Substitutions in a nanobody against the nitrite reductase small subunit

The target is the small subunit of a bacterial nitrite reductase (NAD(P)H).

Target sequence: MINWVRVAASKDVPTNTGLAVEVEDQAVALYKVDGQVYAIEGVCPHAGGPLAEGSLNGCLAMCPWHGWEFDVKTGKCDFNPEIAVKTYPVKEEKGEIFIKI

Starting nanobody sequence: EVQLVESGGGLVQPGGSLTLSCAASGFTFSNYYVAWYRQAPGKKRELVAGVNNNGRTYYMDSVKGRFTISRDNAKNSVYLQMNSLRAEDTAVYYCAAFSMDPDLTTYWGQGTLVTVSS

All structures and binding effects described here are predicted by computation, and none has been measured.

Within the binder, the Y33F substitution greatly decreases predicted affinity for the target. Y33 lies in CDR1 (numbering is sequential along each chain), where it rests against target residues P64, W65, H66 and G67 and forms a hydrogen bond to the P64 backbone. Phenylalanine keeps the ring but lacks the hydroxyl, and the variant has no reliably modelled binding position. This suggests that the hydroxyl helps fix the ring against the target loop. The starting design remains the parent sequence, on which the next variant is built.

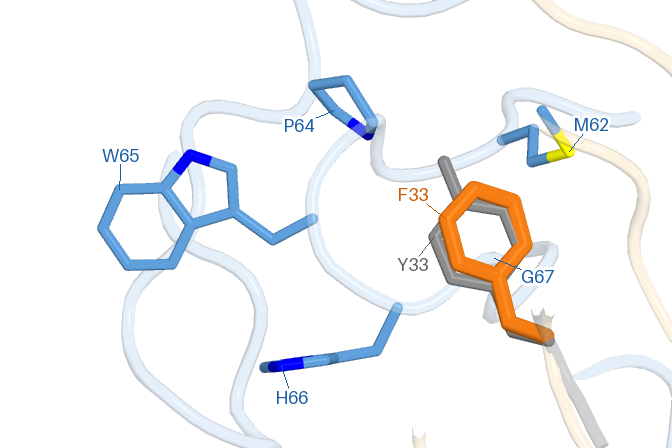
Y33F beside target residues M62 and P64 to G67, with the old side chain in gray, the new one in orange and the target residues in blue. Dashes in these pictures mark polar contacts in a single prediction; the text follows the consensus of the predictions, so the two can differ.

For M100T, the prediction is a large setback. M100, in the binder's CDR3, lies against the target's W68. Methionine is long and flexible enough to fit along a broad aromatic ring, whereas threonine is short, branched and partly polar. The variant cannot be placed on the target with confidence, so loss of that fit is only a likely explanation. M100 stays.

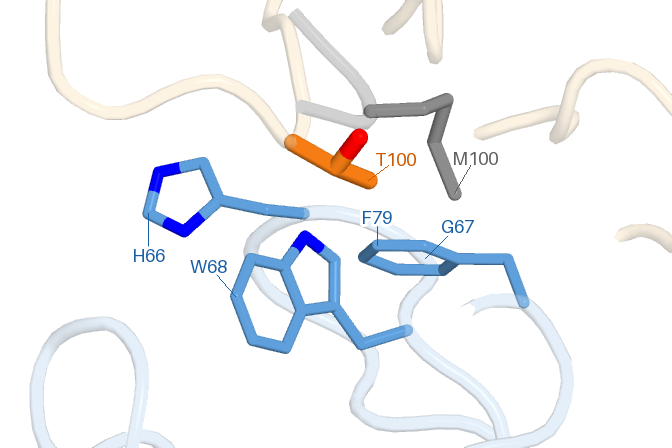
M100T laid onto the parent's pose, near target residues H66, G67, W68 and F79.

Relative to the parent sequence, R56M is predicted to weaken the association sharply. The binder's R56, in CDR2, touches target N57 and forms a salt bridge with target E69. Methionine offers a long side chain without a charge, so it cannot pair with the glutamate in this way. That may be why no dependable complex emerges, and the substitution is dropped.

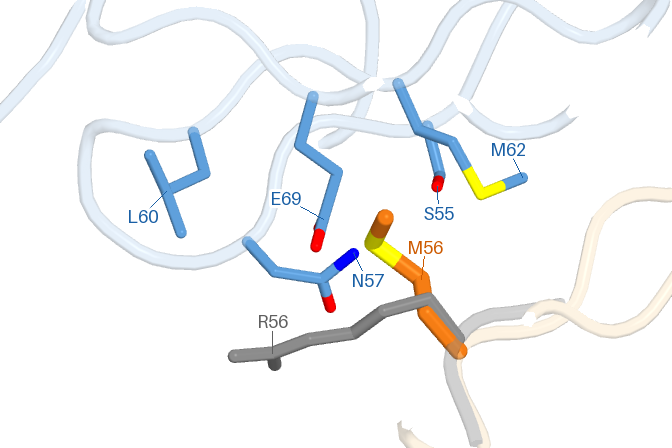
R56M overlaid on the parent's pose, with target residues S55, N57, L60, M62 and E69.

What D101G does to modelled binding is strengthen it. The aspartate, in CDR3, has no consistent contact with the target. With glycine in its place, the backbone at this position hydrogen-bonds to target H46, and the backbone of neighboring M100 gains a hydrogen bond to target W68. Glycine allows backbone angles that other residues disfavor, which probably lets the loop settle against the target. D101G becomes part of the parent sequence.

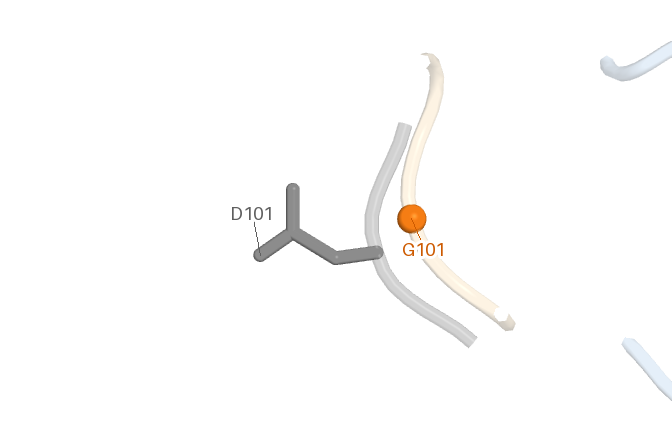
D101G in the binder, with no target residue near enough to be drawn.

The F98L change in CDR3 greatly increases the binder's computed affinity. Both phenylalanine and leucine sit against target H66, so the visible gains lie elsewhere. Binder R56 now packs against target E69, binder Y58 against target G54, and binder L104 against target A47. Since these gains span CDR2 and CDR3, a reasonable inference is that the smaller hydrophobic side chain lets the whole binding face seat more closely. The parent sequence now carries F98L and D101G.

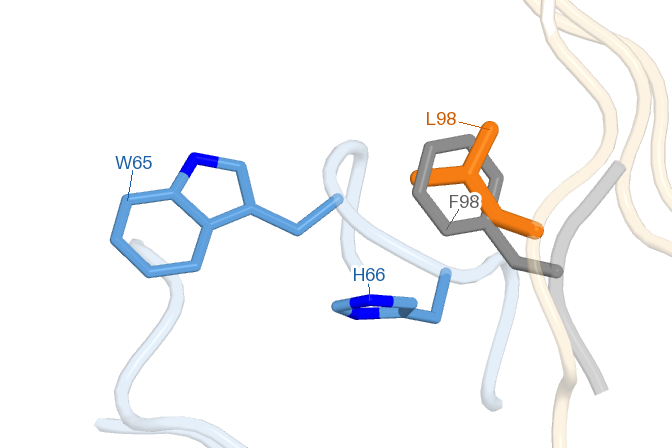
F98L next to target residues W65 and H66.

S99T amounts to a major predicted setback. At this CDR3 position, serine and threonine alike only graze target H46 and H66. Nearby, the backbone of binder D103 gains a hydrogen bond to H46, but binder M100 loses its packing against target W68. Threonine's extra methyl group may reshape the loop, trading a valuable nonpolar contact for a less useful polar one. S99 is retained.

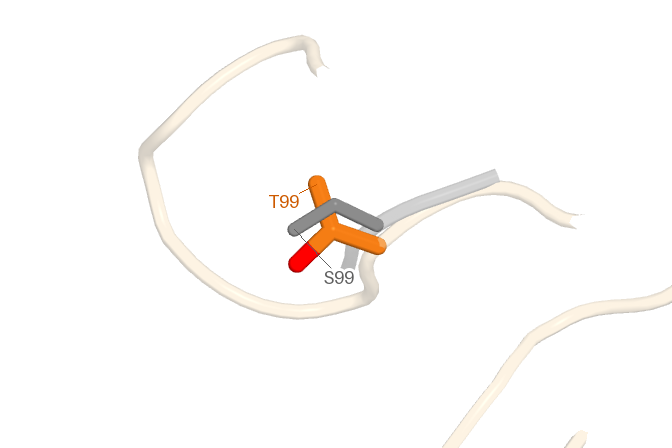
S99T in the binder, with no target residue within drawing distance.

Compared with the parent sequence, L98E greatly weakens the modelled association. Glutamate still lies against target H66, as leucine does, and even adds a hydrogen bond to it. However, binder Y58 loses its contact with target G54, and binder L104 its contact with target A47, both of which arrived with F98L. Taking a carboxylate out of water is costly, and the new bond probably repays neither that cost nor the looser fit. L98 is kept.

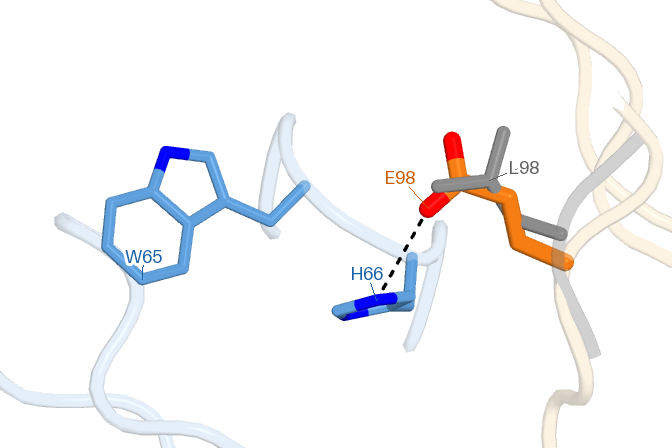
L98E next to target residues W65 and H66.

The expected effect of Y33K is to weaken binding severely. Lysine has no flat ring to replace the tyrosine's packing across target P64 to G67, and its flexible, charged tip seems a poor stand-in for the hydroxyl that bonds to the P64 backbone. The resulting complex is too uncertain to interpret, but the ability to donate a hydrogen bond appears insufficient here. The parent sequence keeps Y33.

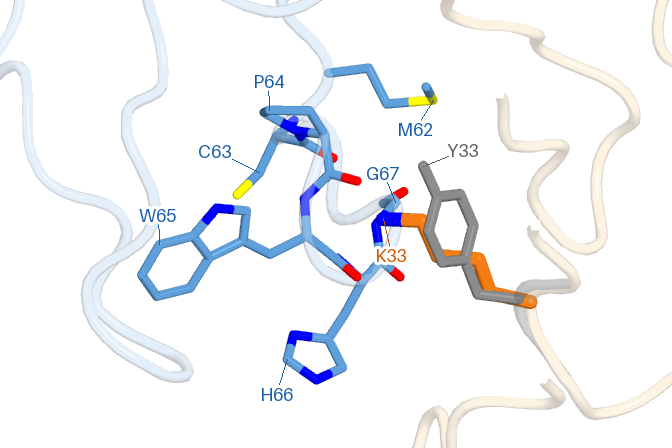
Y33K laid onto the parent's pose, alongside target residues M62 to G67.

In the binder's CDR3, G101D greatly decreases predicted affinity. Restoring the starting aspartate removes the backbone hydrogen bond to target H46 and leaves only a glancing contact. Packing is also lost between binder R56 and target E69, binder Y58 and target G54, and binder M100 and target G67. Because L98 is still present, the close fit associated with leucine seems to depend on the glycine as well. G101 stays.

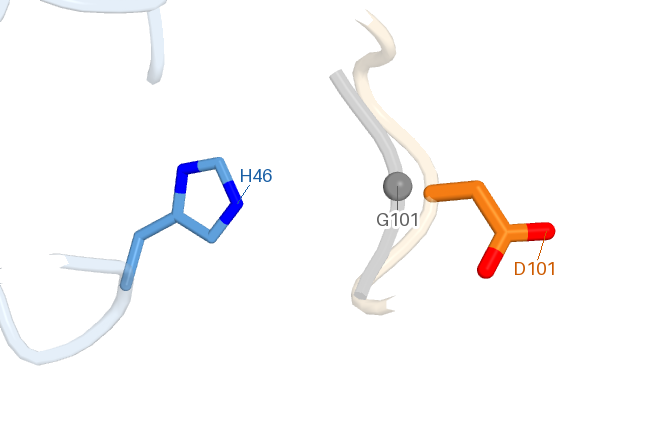
G101D beside target residue H46.

For R56Y, the computed result is a setback. Tyrosine preserves the arginine's packing against target N57 and E69, but its neutral side chain cannot form the salt bridge to E69. With the packing partners unchanged, the missing charge pair is the likeliest cause. The substitution is not carried forward.

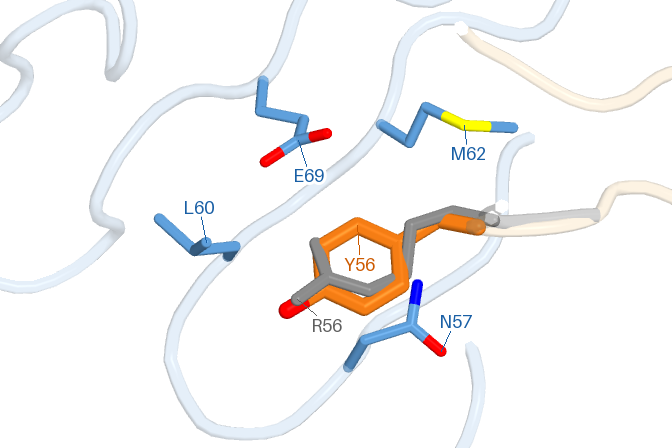
R56Y among target residues N57, L60, M62 and E69.

Relative to the parent sequence, R56K weakens the predicted association by a wide margin. Lysine keeps the positive charge that arginine presents to target E69, yet the variant finds no convincing position on the target. Charge alone therefore seems inadequate. Arginine reaches farther and ends in a flat guanidinium group that can pack and donate several hydrogen bonds at once, which may be what the N57 and E69 surface needs. R56 remains.

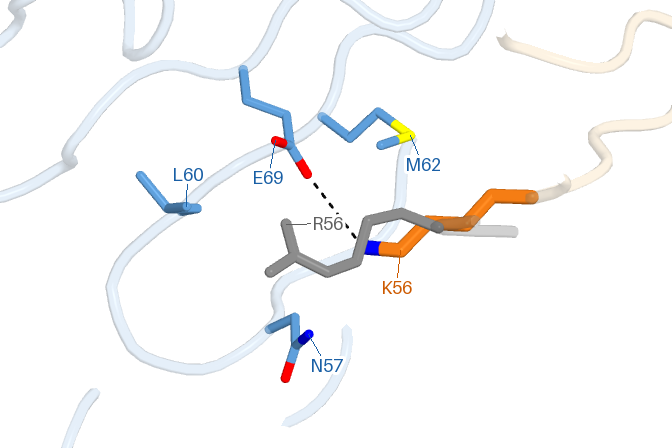
R56K with target residues N57, L60, M62 and E69.

What R56L does to computed binding is weaken it greatly. Like tyrosine, leucine touches target N57 and E69 without a salt bridge, and these contacts do not explain why its penalty is larger. One possibility is that a flat ring mimics part of arginine's shape better than leucine, methionine or lysine can. Only arginine supplies both that shape and the charge, and it stays in the parent sequence.

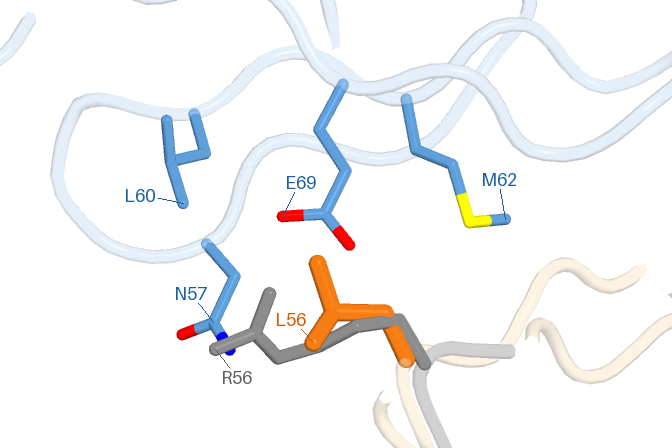
R56L near target residues N57, L60, M62 and E69.

Within CDR3, the L104H change decreases the binder's expected affinity. Leucine rests on target H46 and A47. Histidine keeps those contacts and adds hydrogen bonds to both the backbone and the side chain of H46, so the contacts alone do not account for the result. A polar side chain must give up bonds to water to make bonds at an interface, and the exchange may be unfavorable here. L104 is retained.

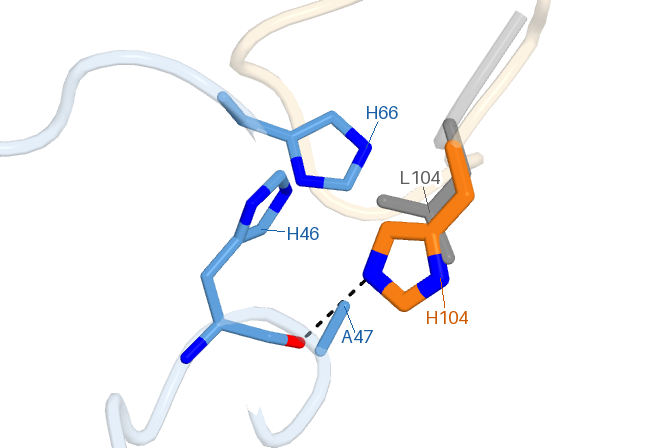
L104H beside target residues H46, A47 and H66.

Y33H comes out as a large setback in the prediction. Histidine is aromatic and can form hydrogen bonds, but it is shorter than tyrosine and probably cannot cover target P64 to G67 while also reaching the P64 backbone. As with phenylalanine and lysine, no trustworthy bound arrangement is found. Together, these variants suggest that the site needs both the ring and a precisely placed hydroxyl, and Y33 stays.

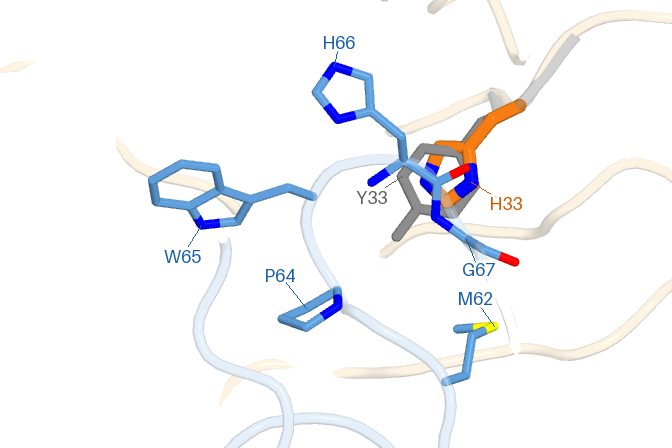
Y33H overlaid on the parent's pose, with target residues M62 and P64 to G67.

Compared with the parent sequence, P102F strengthens the modelled association. In the current parent, this CDR3 proline only brushes target H46. Phenylalanine packs against H46, W68 and I83, bringing a large nonpolar ring to a patch of aromatic and aliphatic side chains. Covering that patch is the probable source of the gain, though removing proline's backbone constraint could also contribute. P102F joins the parent sequence.

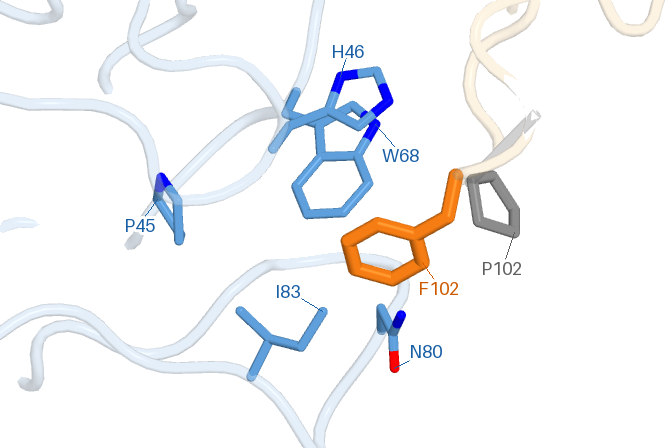
P102F among target residues P45, H46, W68, N80 and I83.

The predicted effect of N52D is to weaken binding greatly. The binder's N52, in CDR2, sits against target M62 and G67 and hydrogen-bonds to the G67 backbone and to E69. Aspartate has nearly the same shape, but it lacks the amide's hydrogen bond donor and would place a negative charge beside E69. Either change could explain why the variant cannot be positioned reliably. N52 is kept.

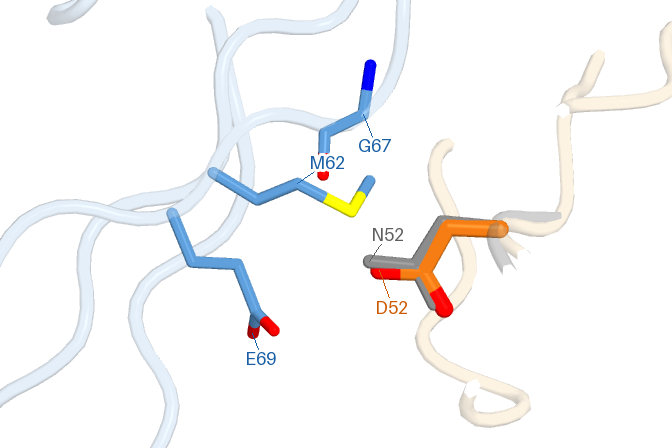
N52D laid onto the parent's pose, near target residues M62, G67 and E69.

The best design overall combines F98L, D101G and P102F. It is predicted to bind far better than the starting nanobody, and its interface is modelled with confidence.

Final sequence: EVQLVESGGGLVQPGGSLTLSCAASGFTFSNYYVAWYRQAPGKKRELVAGVNNNGRTYYMDSVKGRFTISRDNAKNSVYLQMNSLRAEDTAVYYCAALSMGFDLTTYWGQGTLVTVSS

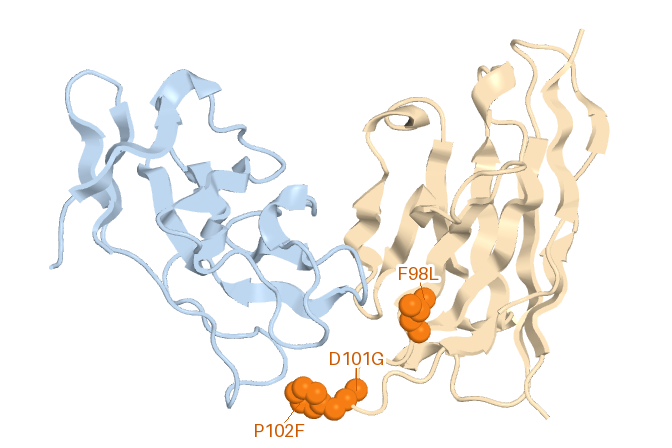
The whole final complex, with the target in pale blue, the binder in pale orange and the side chains that differ from the start as orange spheres.

Against this target, the predictions favor a binder with precise polar anchors in CDR1 and CDR2. Position 33 calls for tyrosine, which covers target P64 to G67 and bonds to the P64 backbone. Target E69 is best met by a neutral hydrogen bond donor, asparagine, at binder position 52 and by arginine at 56. Binder L47, T57 and Y58 add contacts around target G54, S55 and P64, although no variant tests them.

In CDR3, the predictions favor nonpolar side chains on a loop that can settle closely. Leucine at 98 meets target H66, methionine at 100 meets G67 and W68, phenylalanine at 102 spans H46, W68 and I83, and leucine at 104 meets H46 and A47. Small residues suit the positions between them, with serine at 99 and glycine at 101, whose backbone bonds to target H46.

The predictions disfavor acidic side chains at binder positions 52, 98 and 101, threonine at 99 or 100, and histidine at 104. They also argue against seemingly conservative swaps at the anchors, such as Y33F or R56K, and against assuming that an added hydrogen bond makes a better interface.